# Fitting a nanobody to the acidic and apolar face of a PIN domain protein

The target, a PIN domain-containing protein, poses a mixed chemical problem. Its binding site places carboxylates beside apolar helix surfaces and an exposed strand edge. Covering apolar atoms releases ordered water, but stripping water from a charge or a backbone amide is costly unless a partner takes its place.

Target sequence: MAAYTTDAVSLLVYLVDALPQEADQVFAEAEAGETVIKTPSTAIAEVLYSVSRDKDIRGISLTGTPEDARQALVGNGPISVAPVGNAELAEYAQLLDEFSIHDGLIVASHRAQETDAILTTDGVISNAGYKTIWE

Starting nanobody: EVQLVESGGGLVQTGGSLRLSCTASGSIFNINRGGWYRQVPGTQYELVAGIVGEYLTVYEDSVKGRFTISRDNAKNTLYLQMNSLKPEDTGMYYCAGFNLETARYSWGQGTQVTVSS

In silico complex, binder last:
Amino acid sequence: MAAYTTDAVSLLVYLVDALPQEADQVFAEAEAGETVIKTPSTAIAEVLYSVSRDKDIRGISLTGTPEDARQALVGNGPISVAPVGNAELAEYAQLLDEFSIHDGLIVASHRAQETDAILTTDGVISNAGYKTIWE
Amino acid sequence: EVQLVESGGGLVQTGGSLRLSCTASGSIFNINRGGWYRQVPGTQYELVAGIVGEYLTVYEDSVKGRFTISRDNAKNTLYLQMNSLKPEDTGMYYCAGFNLETARYSWGQGTQVTVSS
């Protein structure tokens, strides 16, 4: 079963139904139980914070609570929460010269969880040589 | 195979209300994604309102505060309550929902909403 790492932006774009075609296909497969999407708990926290601030994403307003978003993504949704534990921090420690905190934790999760690709818009991650999916 | 049937469109005056319904055969509105899209004459399709998970709703900025999406899981039906309608809301409205068998959205045939001045 294929496994993917996602970042906070991918989740926000998913929630407002604005994913591009290839990324949308991966989320649809995860909703059907055909793939696994693993998201580090830190990225989930960022999404919940963004929902709490009532920010518009791509001209679309989200209405609901952070708990509603947690249920939509994790509780009853397609996302498996990946830990940010000792293994992930060990990977993260190797990445600090290349990446910001947020990108570094995404790549660290990808490496520690051994996922097949990263769903991200982030050119920094793809330019560093990691397999990414967005289009 | 899942089929979506929209209803509730029609002609209404500015300031009026309509309630659109979308009934699906099967489990198309399984929690994660269902919604309403519209094509206004001379434009591309745009998301009007969506529901993600049990309670999270999303609205395109131009309809926020006027339109309300809801669903009734027992009836496998998605609703769009449209209040304070404007001529700019005129268009073909489509229901779409996630199809568990294909892992893709299924689309209805559309229902016409016309708002006169």
């Amino acid at each position: 079963m294929a496994a993917y790492t996602t970042d906070a932006v991918s989740l926000l774009v998913y929630l407002v139904d604005a994913l591009p075609q290839e990324a949308d296909q991966v989320f649809a497969e995860a909703e059907a139980g055909e793939t696994v999407i693993k998201t580090p708990s830190t990225a989930i926290a960022e999404v919940l914070y963004s929902v709490s601030r009532d920010k518009d994403i791509r001209g679309i307003s989200l209405t609901g609570t952070p708990e509603d978003a947690r249920q939509a993504l994790v509780g009853n949704g397609p996302i498996s929460v990946a830990p940010v534990g000792n293994a992930e921090l060990a990977e993260y420690a190797q990445l600090l010269d290349e990446f910001s905190i947020h990108d570094g934790l995404i790549v660290a999760s990808h490496r520690a969880q051994e996922t097949d690709a990263i769903l991200t818009t982030d050119g920094v991650i793809s330019n560093a040589g990691y397999k990414t999916i967005w289009e | 195979e899942v089929q979506l049937v929209e209803s509730g469109g029609g002609l209404v005056q500015t300031g009026g209300s309509l309630r659109l319904s979308c009934t699906a055969s099967g489990s198309i509105f399984n929690i994660n994604r269902g919604g309403w899209y519209r094509q206004v004459p001379g434009t591309q399709y745009e998301l009007v309102a969506g529901i993600v998970g049990e309670y999270l709703t999303v609205y395109e900025d131009s309809v926020k505060g006027r339109f309300t999406i809801s669903r009734d899981n027992a009836k496998n039906t998605l609703y769009l309550q449209m209040n304070s309608l404007k001529p700019e809301d005129t268009g073909m409205y489509y229901c779409a929902g996630f199809n568990l068998e294909t892992a893709r959205y299924s689309w209805g045939q559309g229902t016409q909403v016309t708002v006169s001045s």

Residues are numbered sequentially along each chain, not by an antibody scheme. Every structure and outcome here comes from computation, with no laboratory measurement behind it. Each mutant is built on the working design, the best sequence up to that point, and compared with it.

## CDR2 and the tip of CDR3

G53I puts a branched side chain on the binder's Gly53, a CDR2 residue that only grazes the target's Ala72. Given G53I, the model would expect greatly diminished binding. The mutant has no reliable pose, so its contacts cannot be read. Isoleucine may be too bulky here, or the loop may need a backbone shape that glycine adopts more easily. Gly53 stays.

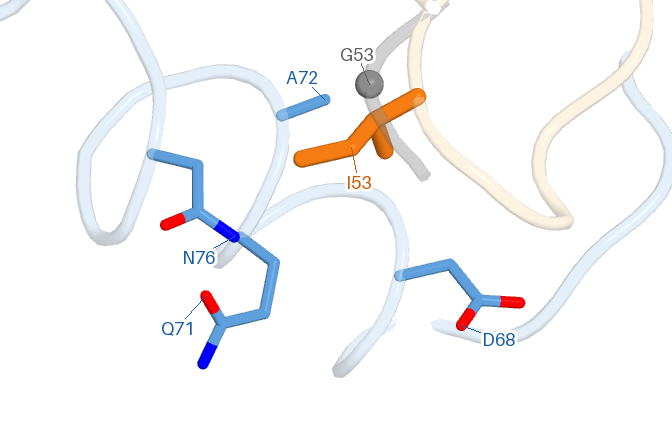
G53I near the target's Asp68, Gln71, Ala72 and Asn76, with the old side chain in gray, the new one in orange and target residues in blue. Throughout, dashed lines are the polar contacts of just the one model drawn; the discussion ignores those that don't recur across predictions.

T57H changes the binder's Thr57, also in CDR2, whose backbone hydrogen-bonds to that of the target's Thr63. The substitution may leave the binder, by prediction, about as potent at binding as the working design. Histidine keeps the same pairing, probably because a main-chain bond asks little of the side chain. Threonine is retained.

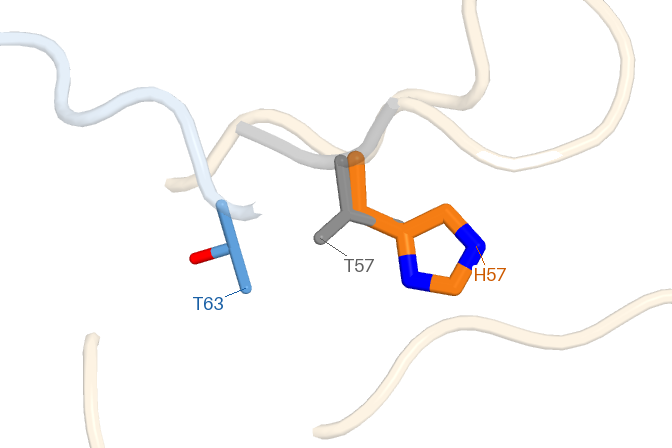
T57H beside the target's Thr63.

L100K replaces the binder's Leu100, a CDR3 residue in marginal contact with the target's Ala32. The predicted interaction with the target benefits. Lysine reaches the backbone of the target's Asn76 and donates a hydrogen bond. An underused apolar group thus becomes a polar partner, and its positive charge plausibly suits this acidic surface. L100K enters the working design.

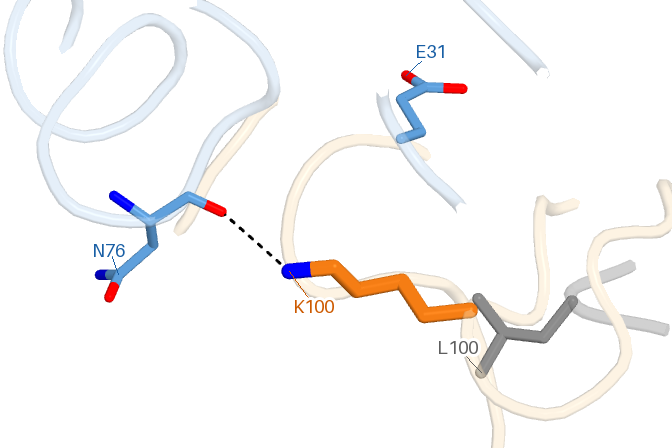
L100K with the target's Glu31 and Asn76.

L56F alters the binder's Leu56 in CDR2, which nestles among the target's Leu15, Leu62, Gly64, Asp68 and Ala69. This mutant is predicted to outbind the working design by a wide margin. Phenylalanine keeps those neighbors and also reaches the target's Val51, suggesting that the ring fills a largely apolar pocket more completely. Nearby, binder Leu47 gains contact with target Ile60, binder Val52 with target Tyr14, and binder Thr57 adds a backbone hydrogen bond to target Thr63. L56F is carried forward.

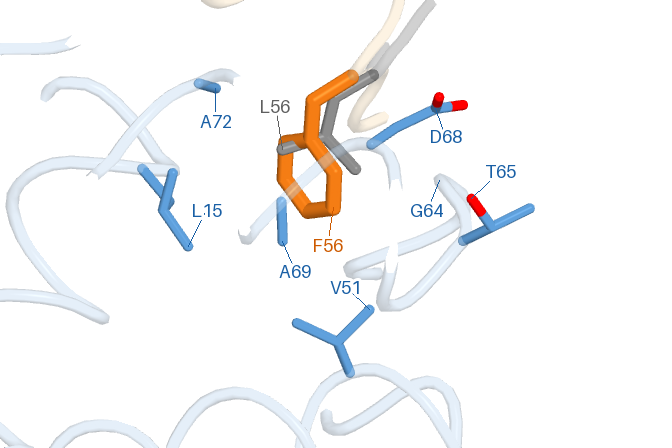
L56F among the target's Leu15, Val51, Gly64, Asp68 and Ala69.

T57Y revisits the binder's Thr57, which now pairs with the backbone of the target's Thr63 and Gly64 and also bonds to Thr63 through its side chain. In the model, T57Y likely makes a looser binder. Tyrosine preserves the backbone bonds but loses the side-chain one. That bond was absent when histidine was tried, which may explain the different outcomes. Thr57 remains.

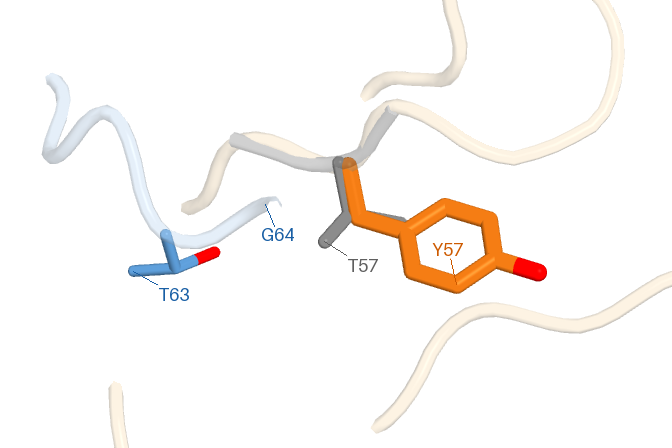
T57Y beside the target's Thr63 and Gly64.

## The helical face and the neighboring strand

R33Q removes the charge from the binder's Arg33 in CDR1, which forms salt bridges with the target's Asp17, Asp24 and Glu31 and lies against Tyr14 and Glu31. Given R33Q, the model would expect diminished binding. Glutamine still touches Tyr14 and hydrogen-bonds to its backbone, but a neutral amide seems a poor replacement for a cation among clustered carboxylates. Arginine is kept.

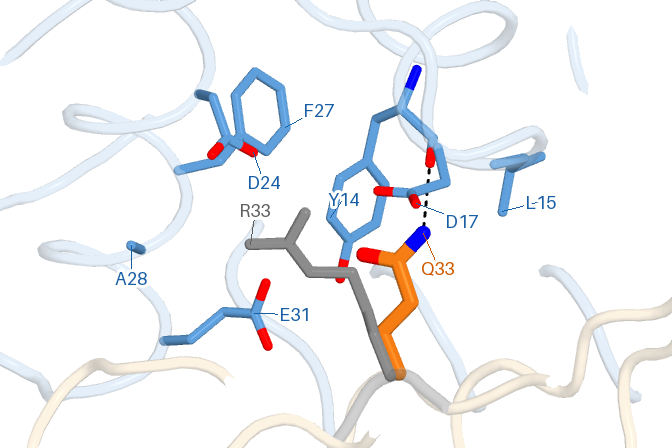
R33Q with the target's Tyr14, Asp17, Asp24 and Glu31.

N32H changes the adjacent CDR1 residue, Asn32, which hydrogen-bonds to the target's Tyr14 and Glu31 and rests against the latter. The binder is predicted to stay about equally potent at binding. Histidine keeps the bond to Tyr14, touches the target's Glu31, Ala72 and Pro78, and bonds to the Ala72 backbone. These additions may simply offset the lost hydrogen bond to Glu31. Asn32 stays.

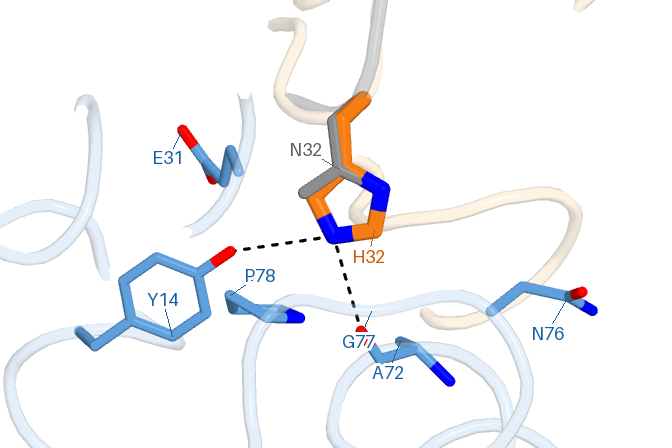
N32H with the target's Tyr14, Glu31, Ala72 and Pro78.

F98I exchanges the ring of the binder's Phe98, which lies in CDR3 against the target's Ala28 and Glu31, for an aliphatic group. The modelled interaction is essentially unaffected. Isoleucine gives up Glu31 but still covers Ala28, which the binder's Ala103 now touches too. Aromaticity appears unnecessary here, though the substitution is not adopted.

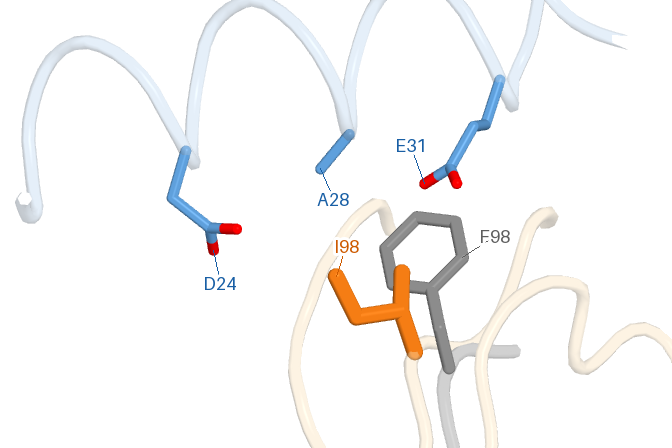
F98I near the target's Asp24, Ala28 and Glu31.

R33S shortens the binder's Arg33, the partner of the target's Tyr14, Asp17, Asp24 and Glu31, to a small hydroxyl side chain. The mutant is predicted to underperform the working design. Serine hardly reaches Tyr14 or Glu31, and the binder's Asn32 loses both its bond to Tyr14 and its packing against Glu31. As with glutamine, the missing salt bridges are the likeliest cause, and serine is rejected.

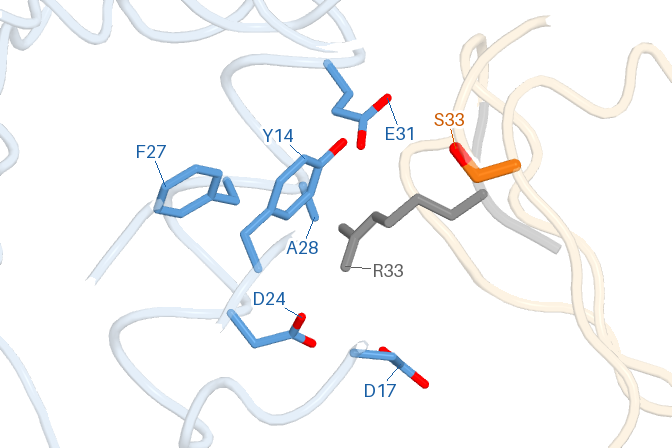
R33S facing the target's Tyr14, Asp17, Asp24 and Glu31.

V58A trims the binder's Val58, a CDR2 residue seated on Ile60 and Leu62 of the target strand. V58A likely gives a looser binder, according to the prediction. Alanine only skims the strand and the target's Leu15 and Val16, while the binder's Asn32 no longer rests on target Glu31. A lone methyl group probably leaves this apolar patch underfilled. Valine is retained.

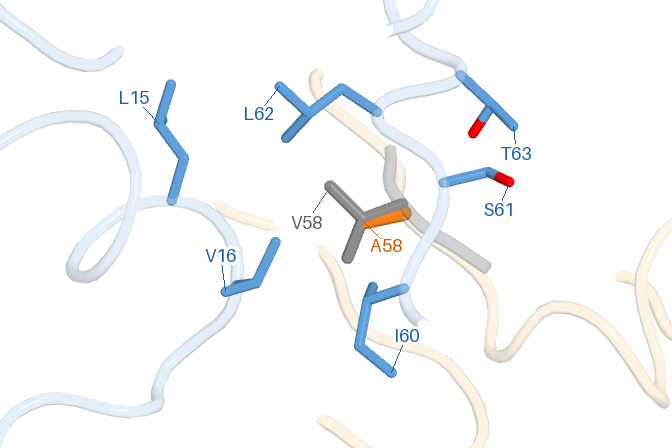
V58A with the target's Leu15, Val16, Ile60 and Leu62.

F98V puts a still smaller residue in place of the binder's Phe98, over the target's Ala28 and Glu31. Given F98V, the model would expect largely unaltered binding. Valine touches Ala28 alone, but binder Ala103 settles against target Ala28 and Glu29, and binder Tyr105 against target Asp24. As with isoleucine, the surrounding loop may compensate for the missing ring. Phe98 stays.

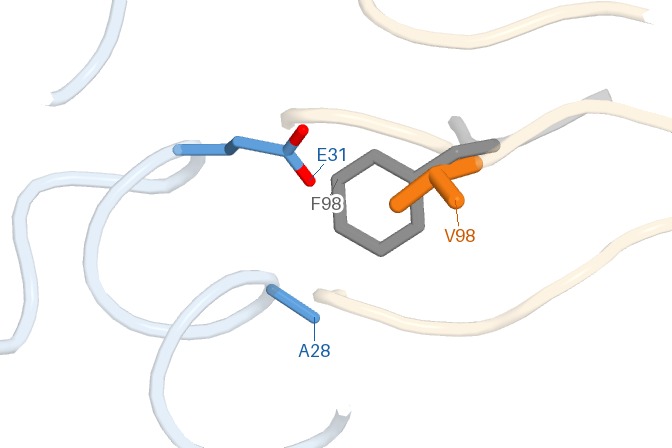
F98V beside the target's Ala28 and Glu31.

N32K places a cation at the binder's Asn32, the hydrogen-bond partner of the target's Tyr14 and Glu31. It may render the binder less potent at binding, the model suggests. Lysine lies along Glu31 without forming a salt bridge and bonds instead to the backbone of the target's Asn76. Unlike histidine, it loses the bond to Tyr14, a plausible reason for the difference. It is not carried forward.

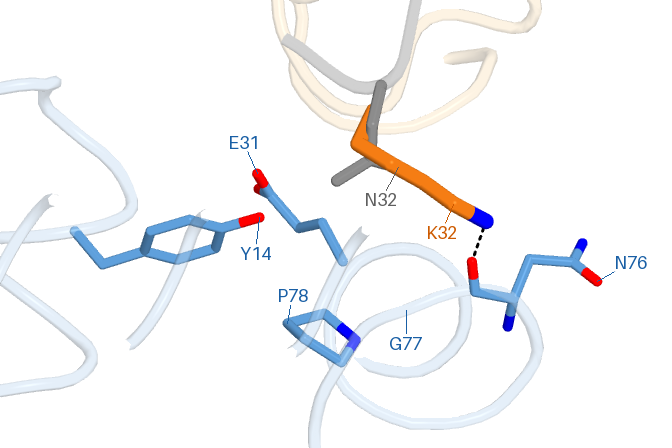
N32K with the target's Tyr14, Glu31 and Asn76.

## Around the target's Asp17 and Asp24

Y105R changes the binder's Tyr105 in CDR3, which hydrogen-bonds to the target's Asp17. The computed interaction benefits. Arginine forms salt bridges with both Asp17 and the target's Asp24, probably because its broad, charged guanidinium group can bridge carboxylates in a way that a neutral hydroxyl cannot. Y105R joins the working design.

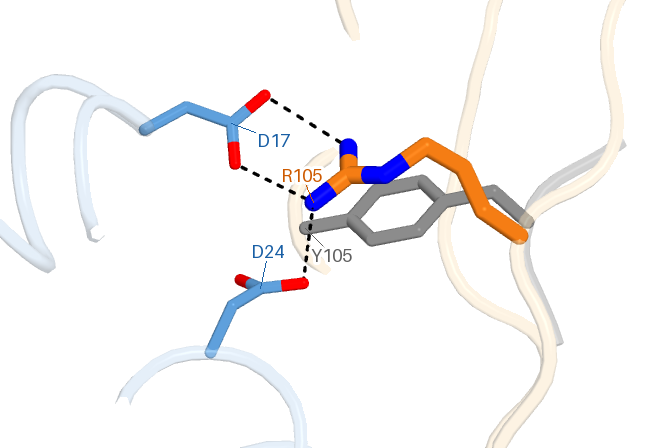
Y105R facing the target's Asp17 and Asp24.

R33Q is now tested with Arg105 present, while the binder's Arg33 still touches the target's Tyr14 and pairs with Asp17, Asp24 and Glu31. The mutant is predicted to underperform the working design. Glutamine contacts Tyr14 and Asp17 and bonds to the Tyr14 backbone, but makes no salt bridge. Arg105 apparently cannot stand in for Arg33, perhaps because it does not reach Glu31. Both arginines stay.

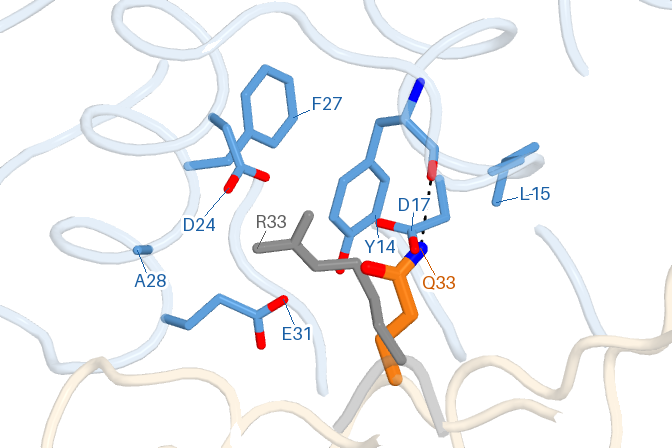
R33Q in the Arg105 background, with the target's Tyr14, Asp17, Asp24 and Glu31.

F98I is also retested in this background, where the binder's Phe98 rests only on the target's Ala28. The modelled binder is likely neither tighter nor looser. Isoleucine holds the same contact, and the binder's Arg33 gains packing against target Glu31. A modest apolar side chain again seems sufficient, and the working design is unchanged.

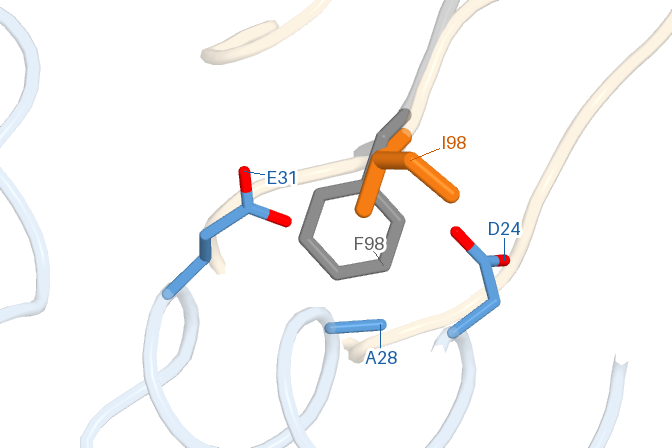
F98I in the Arg105 background, near the target's Asp24, Ala28 and Glu31.

R105I swaps the binder's Arg105, salt-bridged to the target's Asp17 and Asp24, for a hydrocarbon side chain. Given R105I, the model would expect sharply diminished binding. Isoleucine finds no lasting contact with the target, although the binder's Arg33 gains packing against target Glu31. Tyrosine could at least offer the aspartates a hydrogen bond, whereas isoleucine offers neither donor nor charge, which likely explains so large a loss. Arg105 is kept.

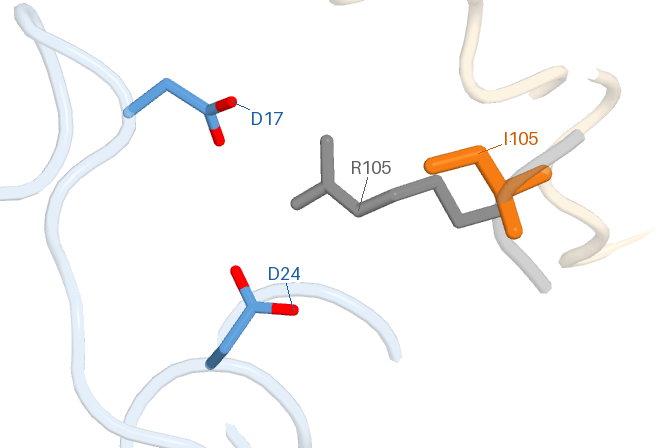
R105I facing the target's Asp17 and Asp24.

## CDR2 against the helices

Y55Q replaces the binder's Tyr55, which leans on the target's Asp68. By prediction, it may leave the binder equally potent at binding. Glutamine leans on the same residue, suggesting that this contact does not depend on a ring. Tyrosine is retained.

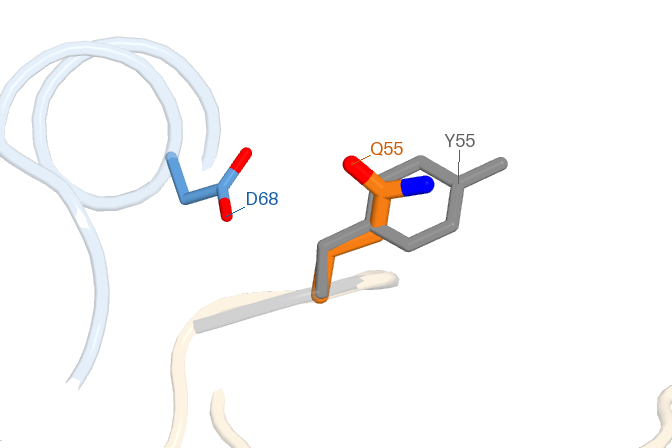
Y55Q beside the target's Asp68.

V52L lengthens the binder's Val52, which fits against the target's Tyr14, Leu15 and Ala72. The predicted interaction suffers. Leucine keeps Tyr14 and Ala72 but loses Leu15, while the binder's Arg33 gains contact with target Glu31. Both side chains are apolar, so shape is the probable cause: valine branches closer to the backbone and may sit better in this space. Val52 stays.

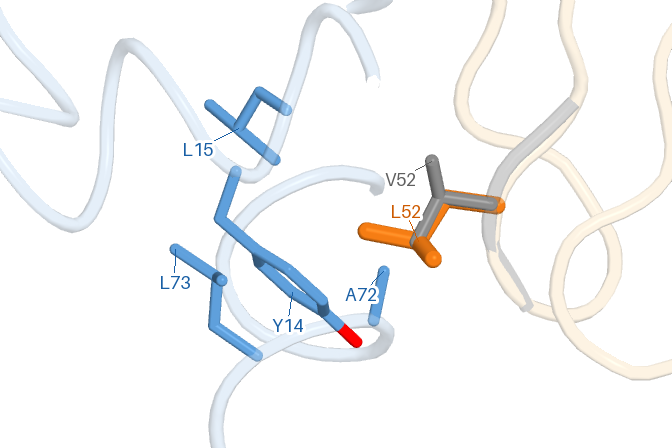
V52L among the target's Tyr14, Leu15, Ala72 and Leu73.

## What this target wants from a binder

The best design overall carries L56F+L100K+Y105R. It has a confidently modelled interface and is predicted to bind far better than the starting nanobody.

Final sequence: EVQLVESGGGLVQTGGSLRLSCTASGSIFNINRGGWYRQVPGTQYELVAGIVGEYFTVYEDSVKGRFTISRDNAKNTLYLQMNSLKPEDTGMYYCAGFNKETARRSWGQGTQVTVSS

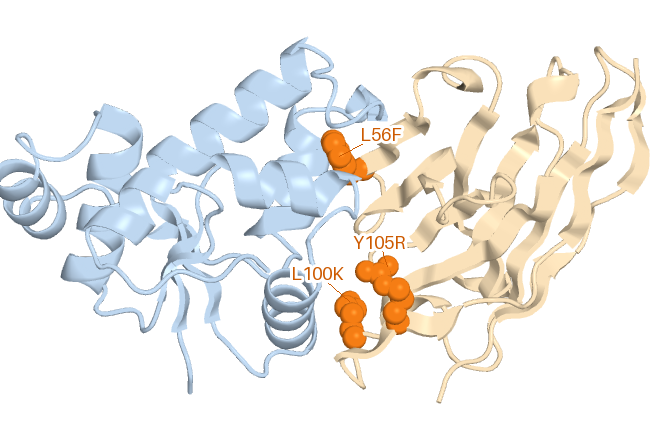
The whole final complex, with the target in pale blue, the binder in pale orange and the side chains that differ from the start as orange spheres.

The predictions favor arginines at binder positions 33 and 105, facing the target's Asp17 and Asp24, with Arg33 also reaching Glu31. Lysine is favored over leucine at binder position 100, although its hydrogen bond does not persist in the final model, leaving the reason uncertain. Positive charge is not welcome everywhere: binder position 32 fares better with asparagine or histidine, which bond to the target's Tyr14.

In CDR2, the models favor closely fitted apolar side chains: Phe56 in the pocket by the target's Leu15, Val51 and Leu62, Val58 on the strand, and Val52 against the helices. The binder's Thr57, Tyr59 and Asp61 pair with the target's backbone along the strand edge, with threonine also contributing a side-chain bond. Binder positions 55 and 98 tolerate the alternatives tried.

The predictions argue against neutralizing either arginine, above all with an apolar residue at binder position 105. They also disfavor shrinking the binder's Val58, lengthening Val52, putting tyrosine at 57 or lysine at 32, and, emphatically, replacing Gly53 with a bulky residue such as isoleucine.